Client: The target is the core-binding (CB) domain-containing protein from Xenorhabdus cabanillasii.

Target sequence: MRAAELERNGVSTQNDTEDLTVGDLLHKYLNDPDLGGKAGKTKKYVLNMLLDSDLSKLTLSELSVSHIIEYCKQRRSTGITPSTINHDVSYLTSVLKSAKPIYNIDYVSNPAYEARPLLIQMG

Starting minibinder: SSARDEIRAVLESEEVRAKVPDDVREEVMKALEEAAASMSAEAQEQLKQAVRNSFARGGPKAVLKILLLILYMTNLEAADLLDAYIDNN

Modelled complex:
């Protein structure tokens, strides 16, 4: 009986809606059989790498263009190319776009939307 | 007006000219023109809207951050040049 009482819906869902992190959203996306479950190997690799990054620790409301710039700077320091950084950001942005239709998450700002033109392929 | 025209207007504004040397602004503009040349008309329209929205939200400073992000995805040498003059708060 105590286990059933601890499973009441109201307690857990309140924190999920206001304190969701980029990592929480990435997890939900990757575990969704119709979205992340259908993603190709390259997309899954990039999304898991983003999960391991400092970006994943930010709440959706905290995420800013400056944080994405800092991610880009960290990635550059490991010797990867601008094209690879662009793919990382593009995949992140696609997941962020899914937040409302997938999880009914409204957020005030989406810095990836501010950089949306970069989602349109450079070549 | 085009995305390039809107970006140039921000880079040549008095606020940006006071912060960023002429040679750096010229290199940044050249790099952004090269990046834009690979974009579709739709991508360039979306870039223009991003510049306008950023300007409305935070003026030339916010636009410079969007431009820096683009450069980190397209031209690291130009990104390094511009980054020296941007406050990334």
């Amino acid at each position: 009986m105590r286990a059933a009482e601890l499973e009441r819906n109201g307690v857990s869902t309140q924190n999920d809606t206001e304190d969701l992190t980029v990592g929480d959203l990435l997890h939900k996306y990757l575990n969704d059989p119709d979205l992340g479950g259908k993603a190709g190997k390259t997309k899954k690799y990039v999304l898991n790498m983003l999960l391991d990054s400092d970006l994943s620790k930010l709440t959706l409301s905290e995420l800013s263009v400056s944080h994405i710039i800092e991610y880009c700077k960290q990635r550059r320091s490991t010797g990867i190319t601008p094209s690879t950084i662009n793919h990382d950001v593009s995949y992140l942005t696609s997941v962020l776009k899914s937040a409302k239709p997938i999880y009914n998450i409204d957020y005030v700002s989406n810095p990836a939307y501010e950089a949306r033109p970069l989602l349109i392929q450079m070549g | 007006s085009s995305a390039r025209d809107e970006i140039r207007a921000v880079l040549e504004s008095e606020e940006v000219r006071a912060k960023v040397p002429d040679d750096v602004r010229e290199e940044v503009m050249k790099a952004l023109e090269e990046a834009a040349a690979s974009m579709s008309a739709e991508a360039q329209e979306q870039l223009k809207q991003a510049v306008r929205n950023s300007f409305a939200r935070g003026g030339p400073k916010a636009v410079l951050k969007i431009l820096l992000l683009i450069l980190y995805m397209t031209n690291l040498e130009a990104a390094d040049l511009l980054d020296a003059y941007i406050d990334n708060n």

Consultant: Every structure and outcome here is a computed prediction, with no binding measurement behind it.

Client: How does the binder fare with S54K+L76F?

Consultant: It ranks far higher, and both swaps carry forward. On binder helix 6, L76 rests against target R76 and P82, while F76 also reaches T81 and I85. On helix 4, S54 has no stable partner, and K54 only grazes target V65 and E114. The broader ring plausibly covers more hydrophobic surface, though the two swaps share the credit.

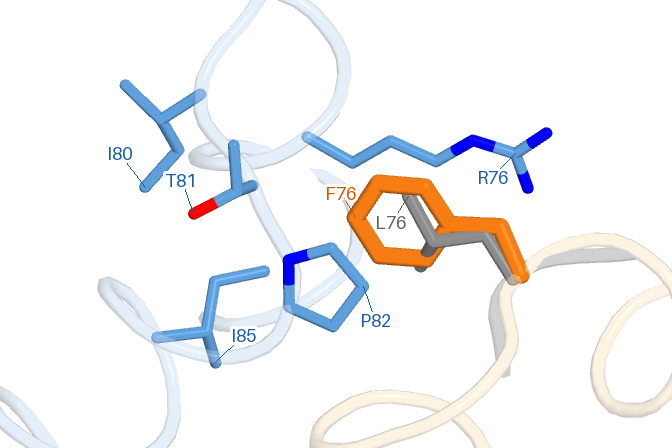
L76F beside target R76, I80, T81, P82 and I85, with the old side chain gray, the new one orange and target residues blue. The close-ups each come from a single predicted structure, whose polar contacts are dashed; the text counts only contacts that most of the models share.

Client: What about S38F+N75I?

Consultant: That mutant scores far below the best design so far. Binder S38, on helix 3, skims target Q121 and M122, and loop residue N75 skims P82. Greasy side chains may suit these edge positions poorly, but no reliable bound model emerges to show why.

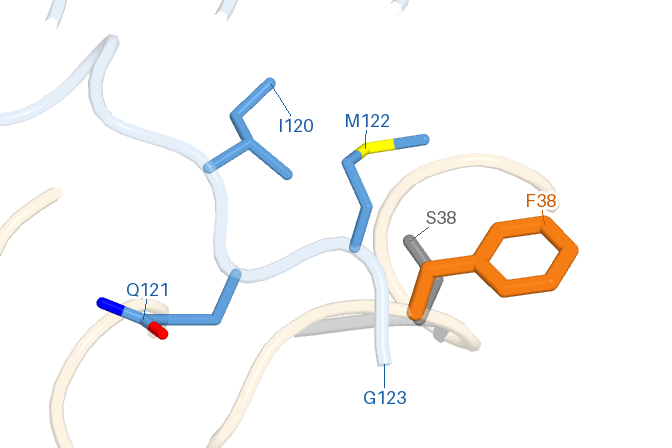
S38F overlaid on the earlier pose, near target I120, Q121, M122 and G123.

Client: And I66W+L69F?

Consultant: It ranks far lower, with no dependable placement on the target. On binder helix 5, I66 lies against target V65, and L69 against V65, I68 and I69. Aromatic rings keep the hydrophobic character but may be too bulky for this patch.

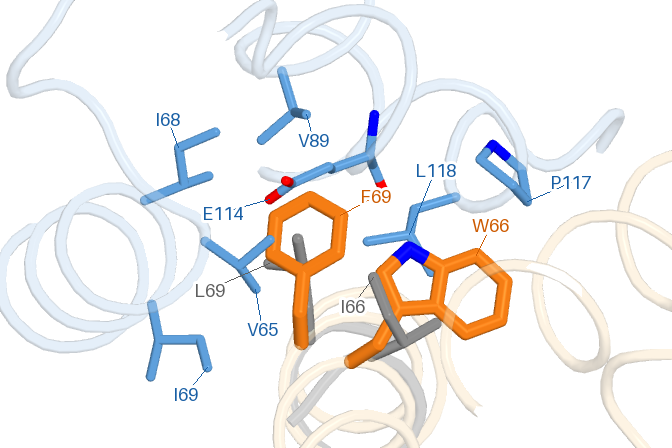
L69F and I66W overlaid on the earlier pose, around target V65, I68, I69 and P117.

Client: What does N53L+L69V do?

Consultant: It scores above the best design so far and takes its place. On helix 4, N53 has no lasting contact, whereas L53 leans on target R116. The smaller V69 keeps target I68 and I69 but lets go of V65. Binder K65 gains contact with target I69 as Y72 loses it, and binder N88 gains hydrogen bonds to target S66. The helices may settle more comfortably, through either swap or both.

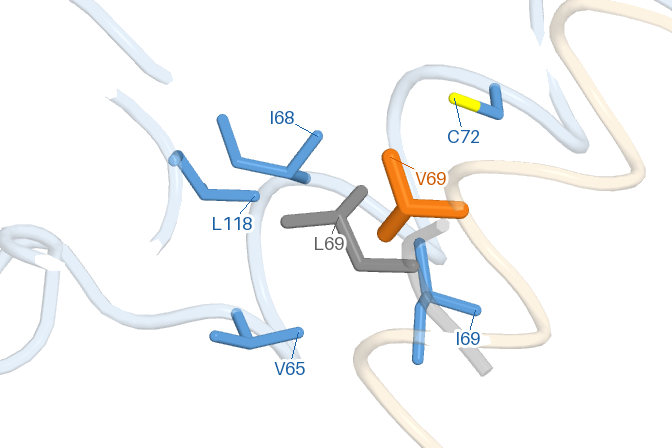
L69V among target V65, I68, I69, C72 and L118.

Client: How about V20I?

Consultant: It ranks about level, so V20 stays. Neither side chain at this binder loop position holds a contact with the target, which probably explains the indifference.

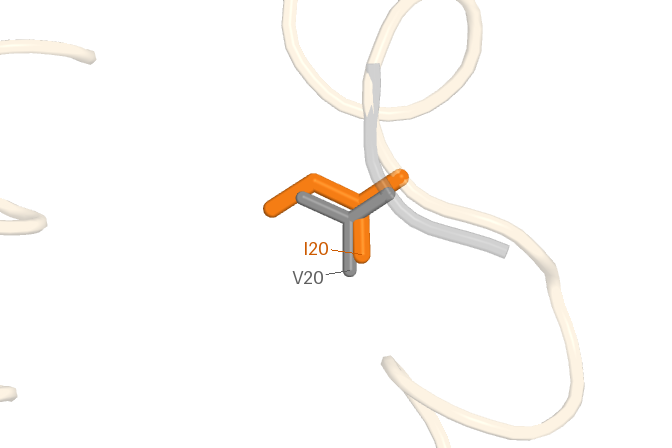
V20I, with no target residue near enough to draw.

Client: Where does L53Y+D80Q land?

Consultant: Far below the best design so far, with its binding arrangement unresolved. On binder helix 6, D80 forms a salt bridge with target R76, which neutral glutamine cannot reproduce. Tyrosine might also fit poorly where L53 meets target R116.

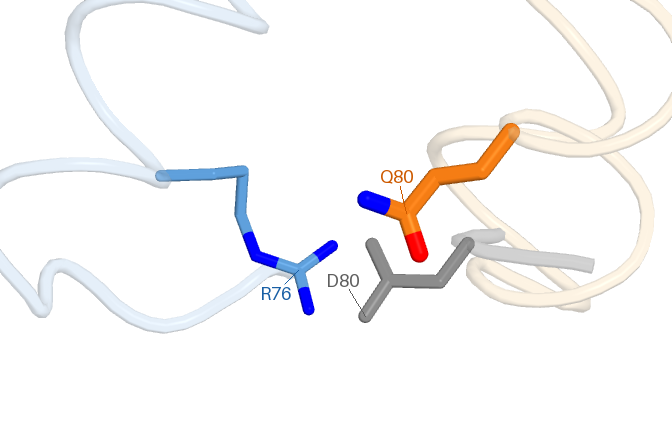
D80Q beside target R76.

Client: What happens with A43G+F76L?

Consultant: This mutant ranks far lower and cannot be placed reliably. Binder F76 spans target R76, I80, T81, P82 and I85, and returning to leucine probably covers less. A43 only brushes target I120 and Q121, but glycine could loosen binder helix 4.

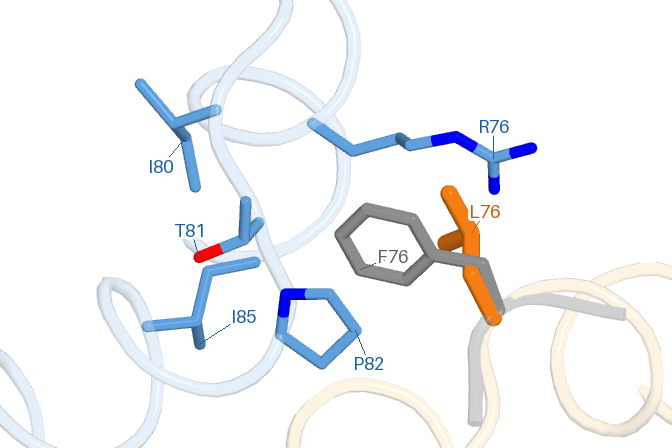
F76L overlaid on the earlier pose, against target R76, I80, T81, P82 and I85.

Client: And L53N+D80N?

Consultant: It scores far below the best design so far, without a trustworthy complex. Binder position 53 goes from a leucine touching target R116 back to an asparagine that earlier lacked a partner. N80 keeps aspartate's shape but lacks the charge that pairs with target R76. Either loss could contribute.

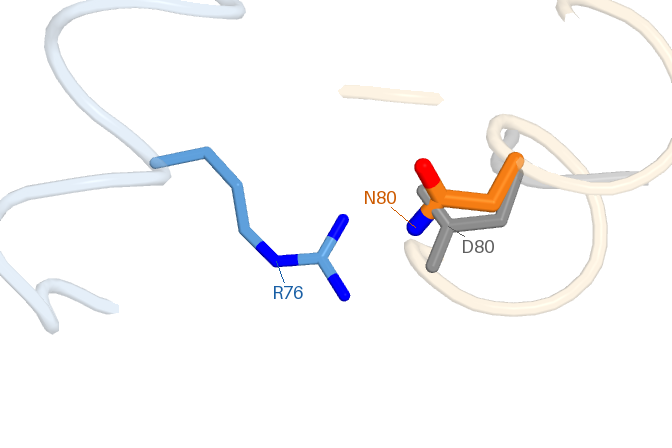
D80N overlaid on the earlier pose, next to target R76.

Client: What comes of S38G+M73Y?

Consultant: A far lower ranking, and no clear docking position. From binder helix 5, M73 nestles among target I85, N86, V89 and M122, where a rigid, polar-tipped ring may not follow methionine's flexible path. S38 hardly meets target G123, though glycine could weaken binder helix 3.

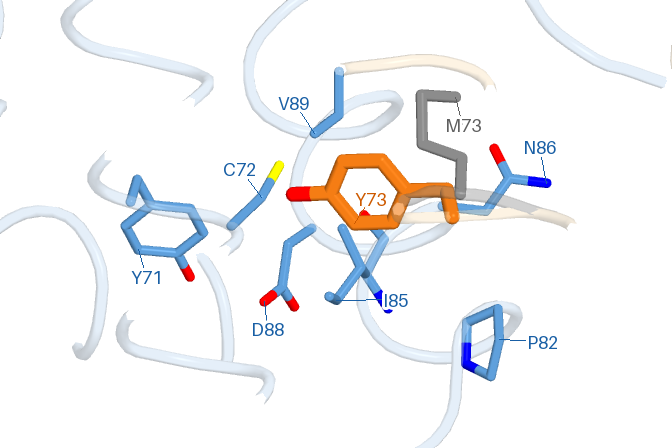
M73Y overlaid on the earlier pose, near target C72, I85, N86 and V89.

Client: How does V69L+F76P compare?

Consultant: It ranks far lower, and its placement is uncertain. Proline removes the ring lying over the target patch around P82 and probably distorts binder helix 6. Leucine, replacing V69 against target I68 and I69, is accommodated in earlier designs, so proline is the likelier cause.

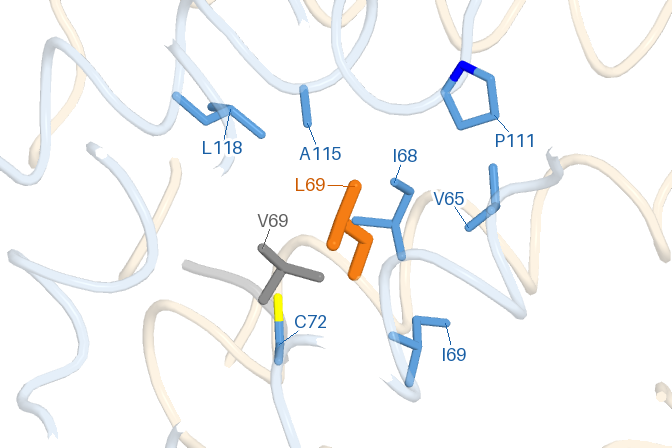
V69L amid target V65, I68, I69, C72 and L118.

Client: What about Q46D+F76M?

Consultant: The pair scores far below the best design so far, yielding no convincing complex. Methionine is hydrophobic but lacks the flat face that F76 offers target P82 and its neighbors. On binder helix 4, Q46 lightly touches target K97, L119, I120 and Q121, and a shorter, charged aspartate may carry its own cost.

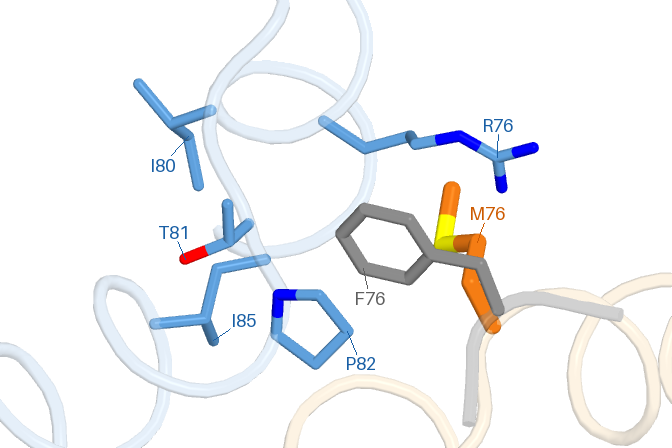
F76M overlaid on the earlier pose, by target R76, I80, T81, P82 and I85.

Client: And D80E alone?

Consultant: It ranks far lower, with no settled binding mode. Glutamate keeps the negative charge and adds just one methylene group. That suggests the salt bridge from binder D80 to target R76 depends on reach and geometry as well as charge.

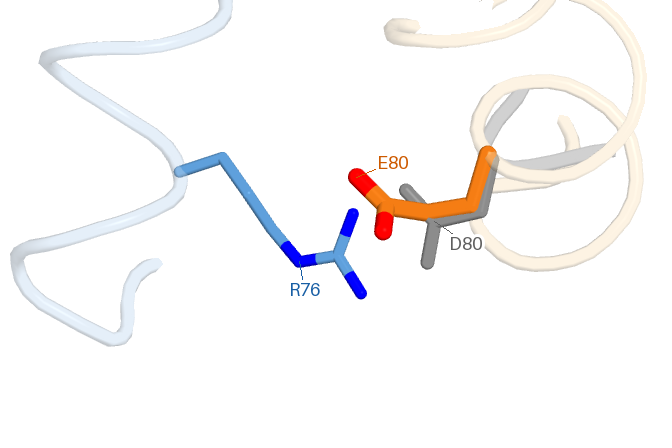
D80E overlaid on the earlier pose, alongside target R76.

Client: How does V69I+D83N turn out?

Consultant: It scores far below the best design so far, and its contacts cannot be read with confidence. On binder helix 6, D83N removes the charge behind a salt bridge to target K73. Isoleucine adds bulk where binder V69 meets target I68 and I69. The two effects cannot be separated here.

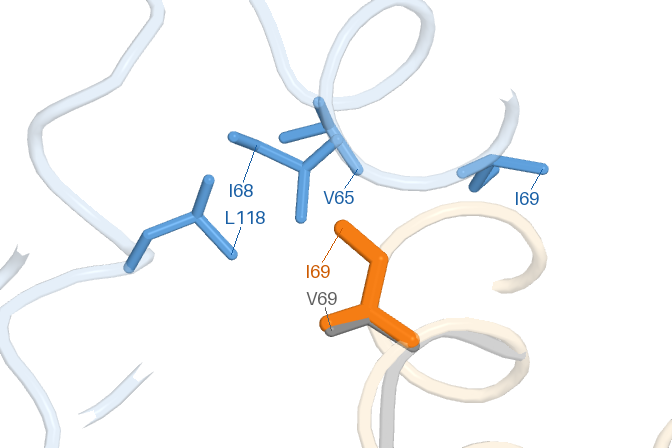
V69I overlaid on the earlier pose, facing target V65, I68, I69 and L118.

Client: What does K54T give?

Consultant: This mutant ranks higher and becomes the best design so far. Before the swap, binder K54 has come to form a salt bridge with target E114 and rest on P117, whereas T54 merely grazes P117. Binder R57 also ends up near the like-charged target R116. These contacts don't explain the gain, but that salt bridge appears dispensable.

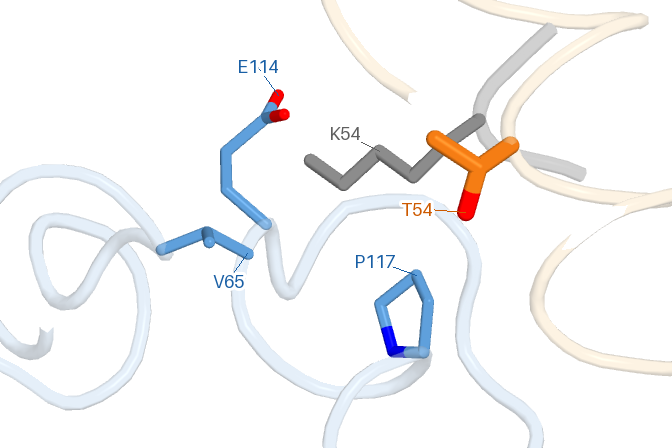
K54T near target V65, E114 and P117.

Client: What about Y72V+D80Y?

Consultant: It ranks far lower, leaving no credible bound structure. On binder helix 5, Y72 lies across target C72 and K73, which valine is probably too short to cover. Tyrosine at binder position 80 also gives up the charge pairing with target R76.

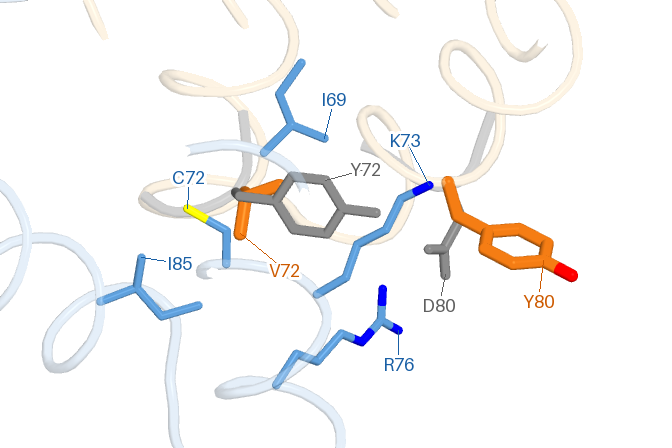
Y72V and D80Y overlaid on the earlier pose, near target C72, K73 and R76.

Client: And L47F+K65Y?

Consultant: That scores far below the best design so far. On binder helix 4, F47 touches target I120 as L47 does. On helix 5, Y65 keeps lysine's contact with target I69 but loses its hydrogen bond to S66. Binder Q46 also loses target I120 and a hydrogen bond to the Q121 backbone, and binder R57 loses its bond to the target P111 backbone. The rings may be disturbing the wider fit.

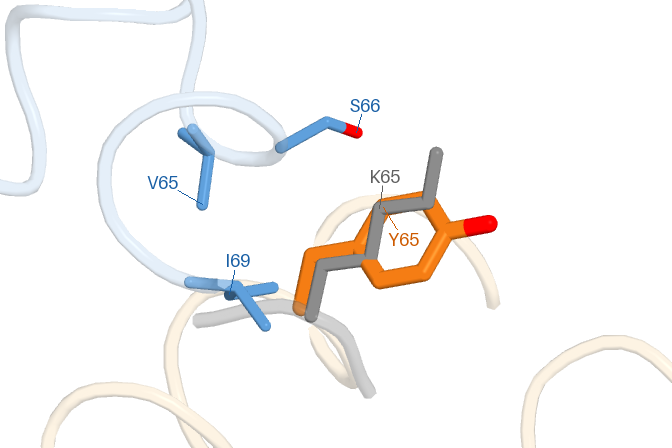
K65Y beside target V65, S66 and I69.

Client: How does I66L+I70Q fare?

Consultant: It ranks lower. On binder helix 5, I66 sits against target V65 and P117, while L66 only skims V65, E114, A115 and L118. I70 scarcely reaches target I120 and M122, whereas Q70 hydrogen-bonds to the backbone of R116 and L118 and presses on L118 and L119. The binder shifts: its L47 trades target I120 for L118, and its Q46 loses I120 and Q121. The new bonds apparently don't repay those losses.

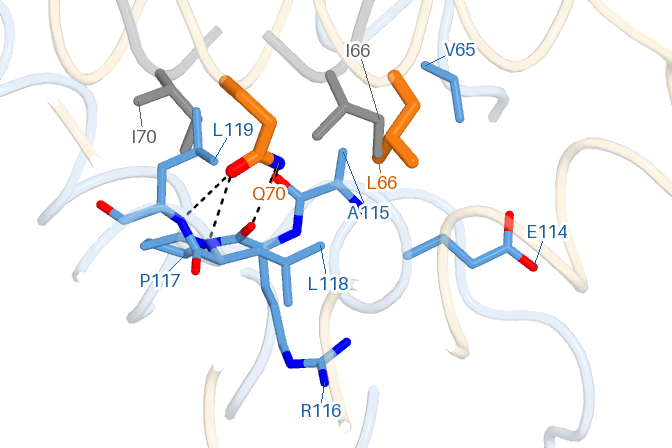
I70Q and I66L among target V65, R116, P117, L118 and L119.

Client: What happens with F76M+D83F?

Consultant: It scores far below the best design so far, with no well-defined complex. Binder helix 6 gives up both the ring over target P82 and the charge paired with target K73, and either could account for the drop.

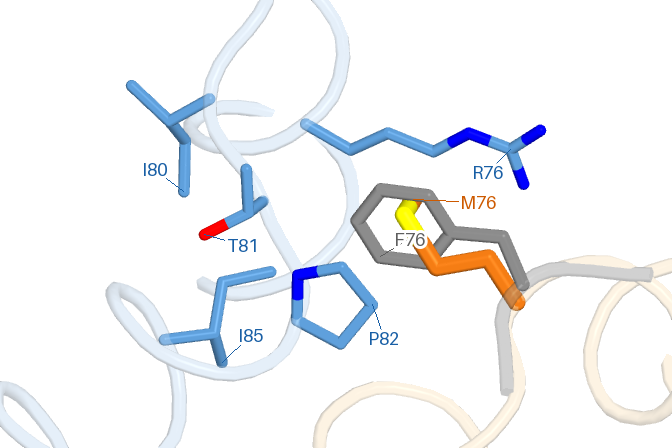
F76M overlaid on the earlier pose, with target R76, I80, T81, P82 and I85.

Client: Which design is best overall?

Consultant: The one carrying N53L+S54T+L69V+L76F, which ranks far higher than the start and has a confidently predicted interface.

Its sequence: SSARDEIRAVLESEEVRAKVPDDVREEVMKALEEAAASMSAEAQEQLKQAVRLTFARGGPKAVLKILLVILYMTNFEAADLLDAYIDNN

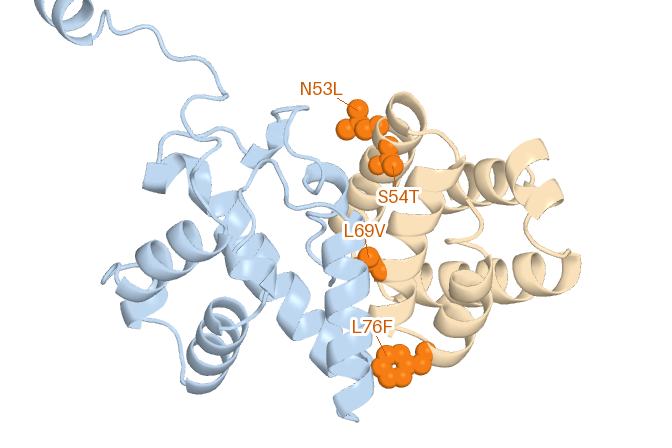
The whole final complex, with the target pale blue, the binder pale orange and side chains that differ from the start as orange spheres.

Client: So what does this target want from a binder?

Consultant: The predictions favor a closely fitted hydrophobic center. That means aromatic F76 over the target patch around P82, flexible M73 by target I85 and V89, and Y72 across target C72 and K73. Compact V69 meets target I68, I69 and L118, and branched I66 meets target V65 and P117. These preferences come from paired swaps, so each is tentative.

Around that center, they favor short, acidic D80 and D83 facing target R76 and K73, with the clearest evidence for D80, and K65 hydrogen-bonding to target S66. Binder M39, Q46, L47 and A50 cover the target stretch from P117 to M122, and binder R57 bonds to the backbone of target P111. At binder position 54, threonine is preferred to lysine.

They disfavor lengthening D80, and mutants that neutralize either aspartate, replace F76, add aromatic bulk to helix 5 or put glycine or proline into helices. An extra salt bridge or hydrogen bond does not by itself promise better predicted binding.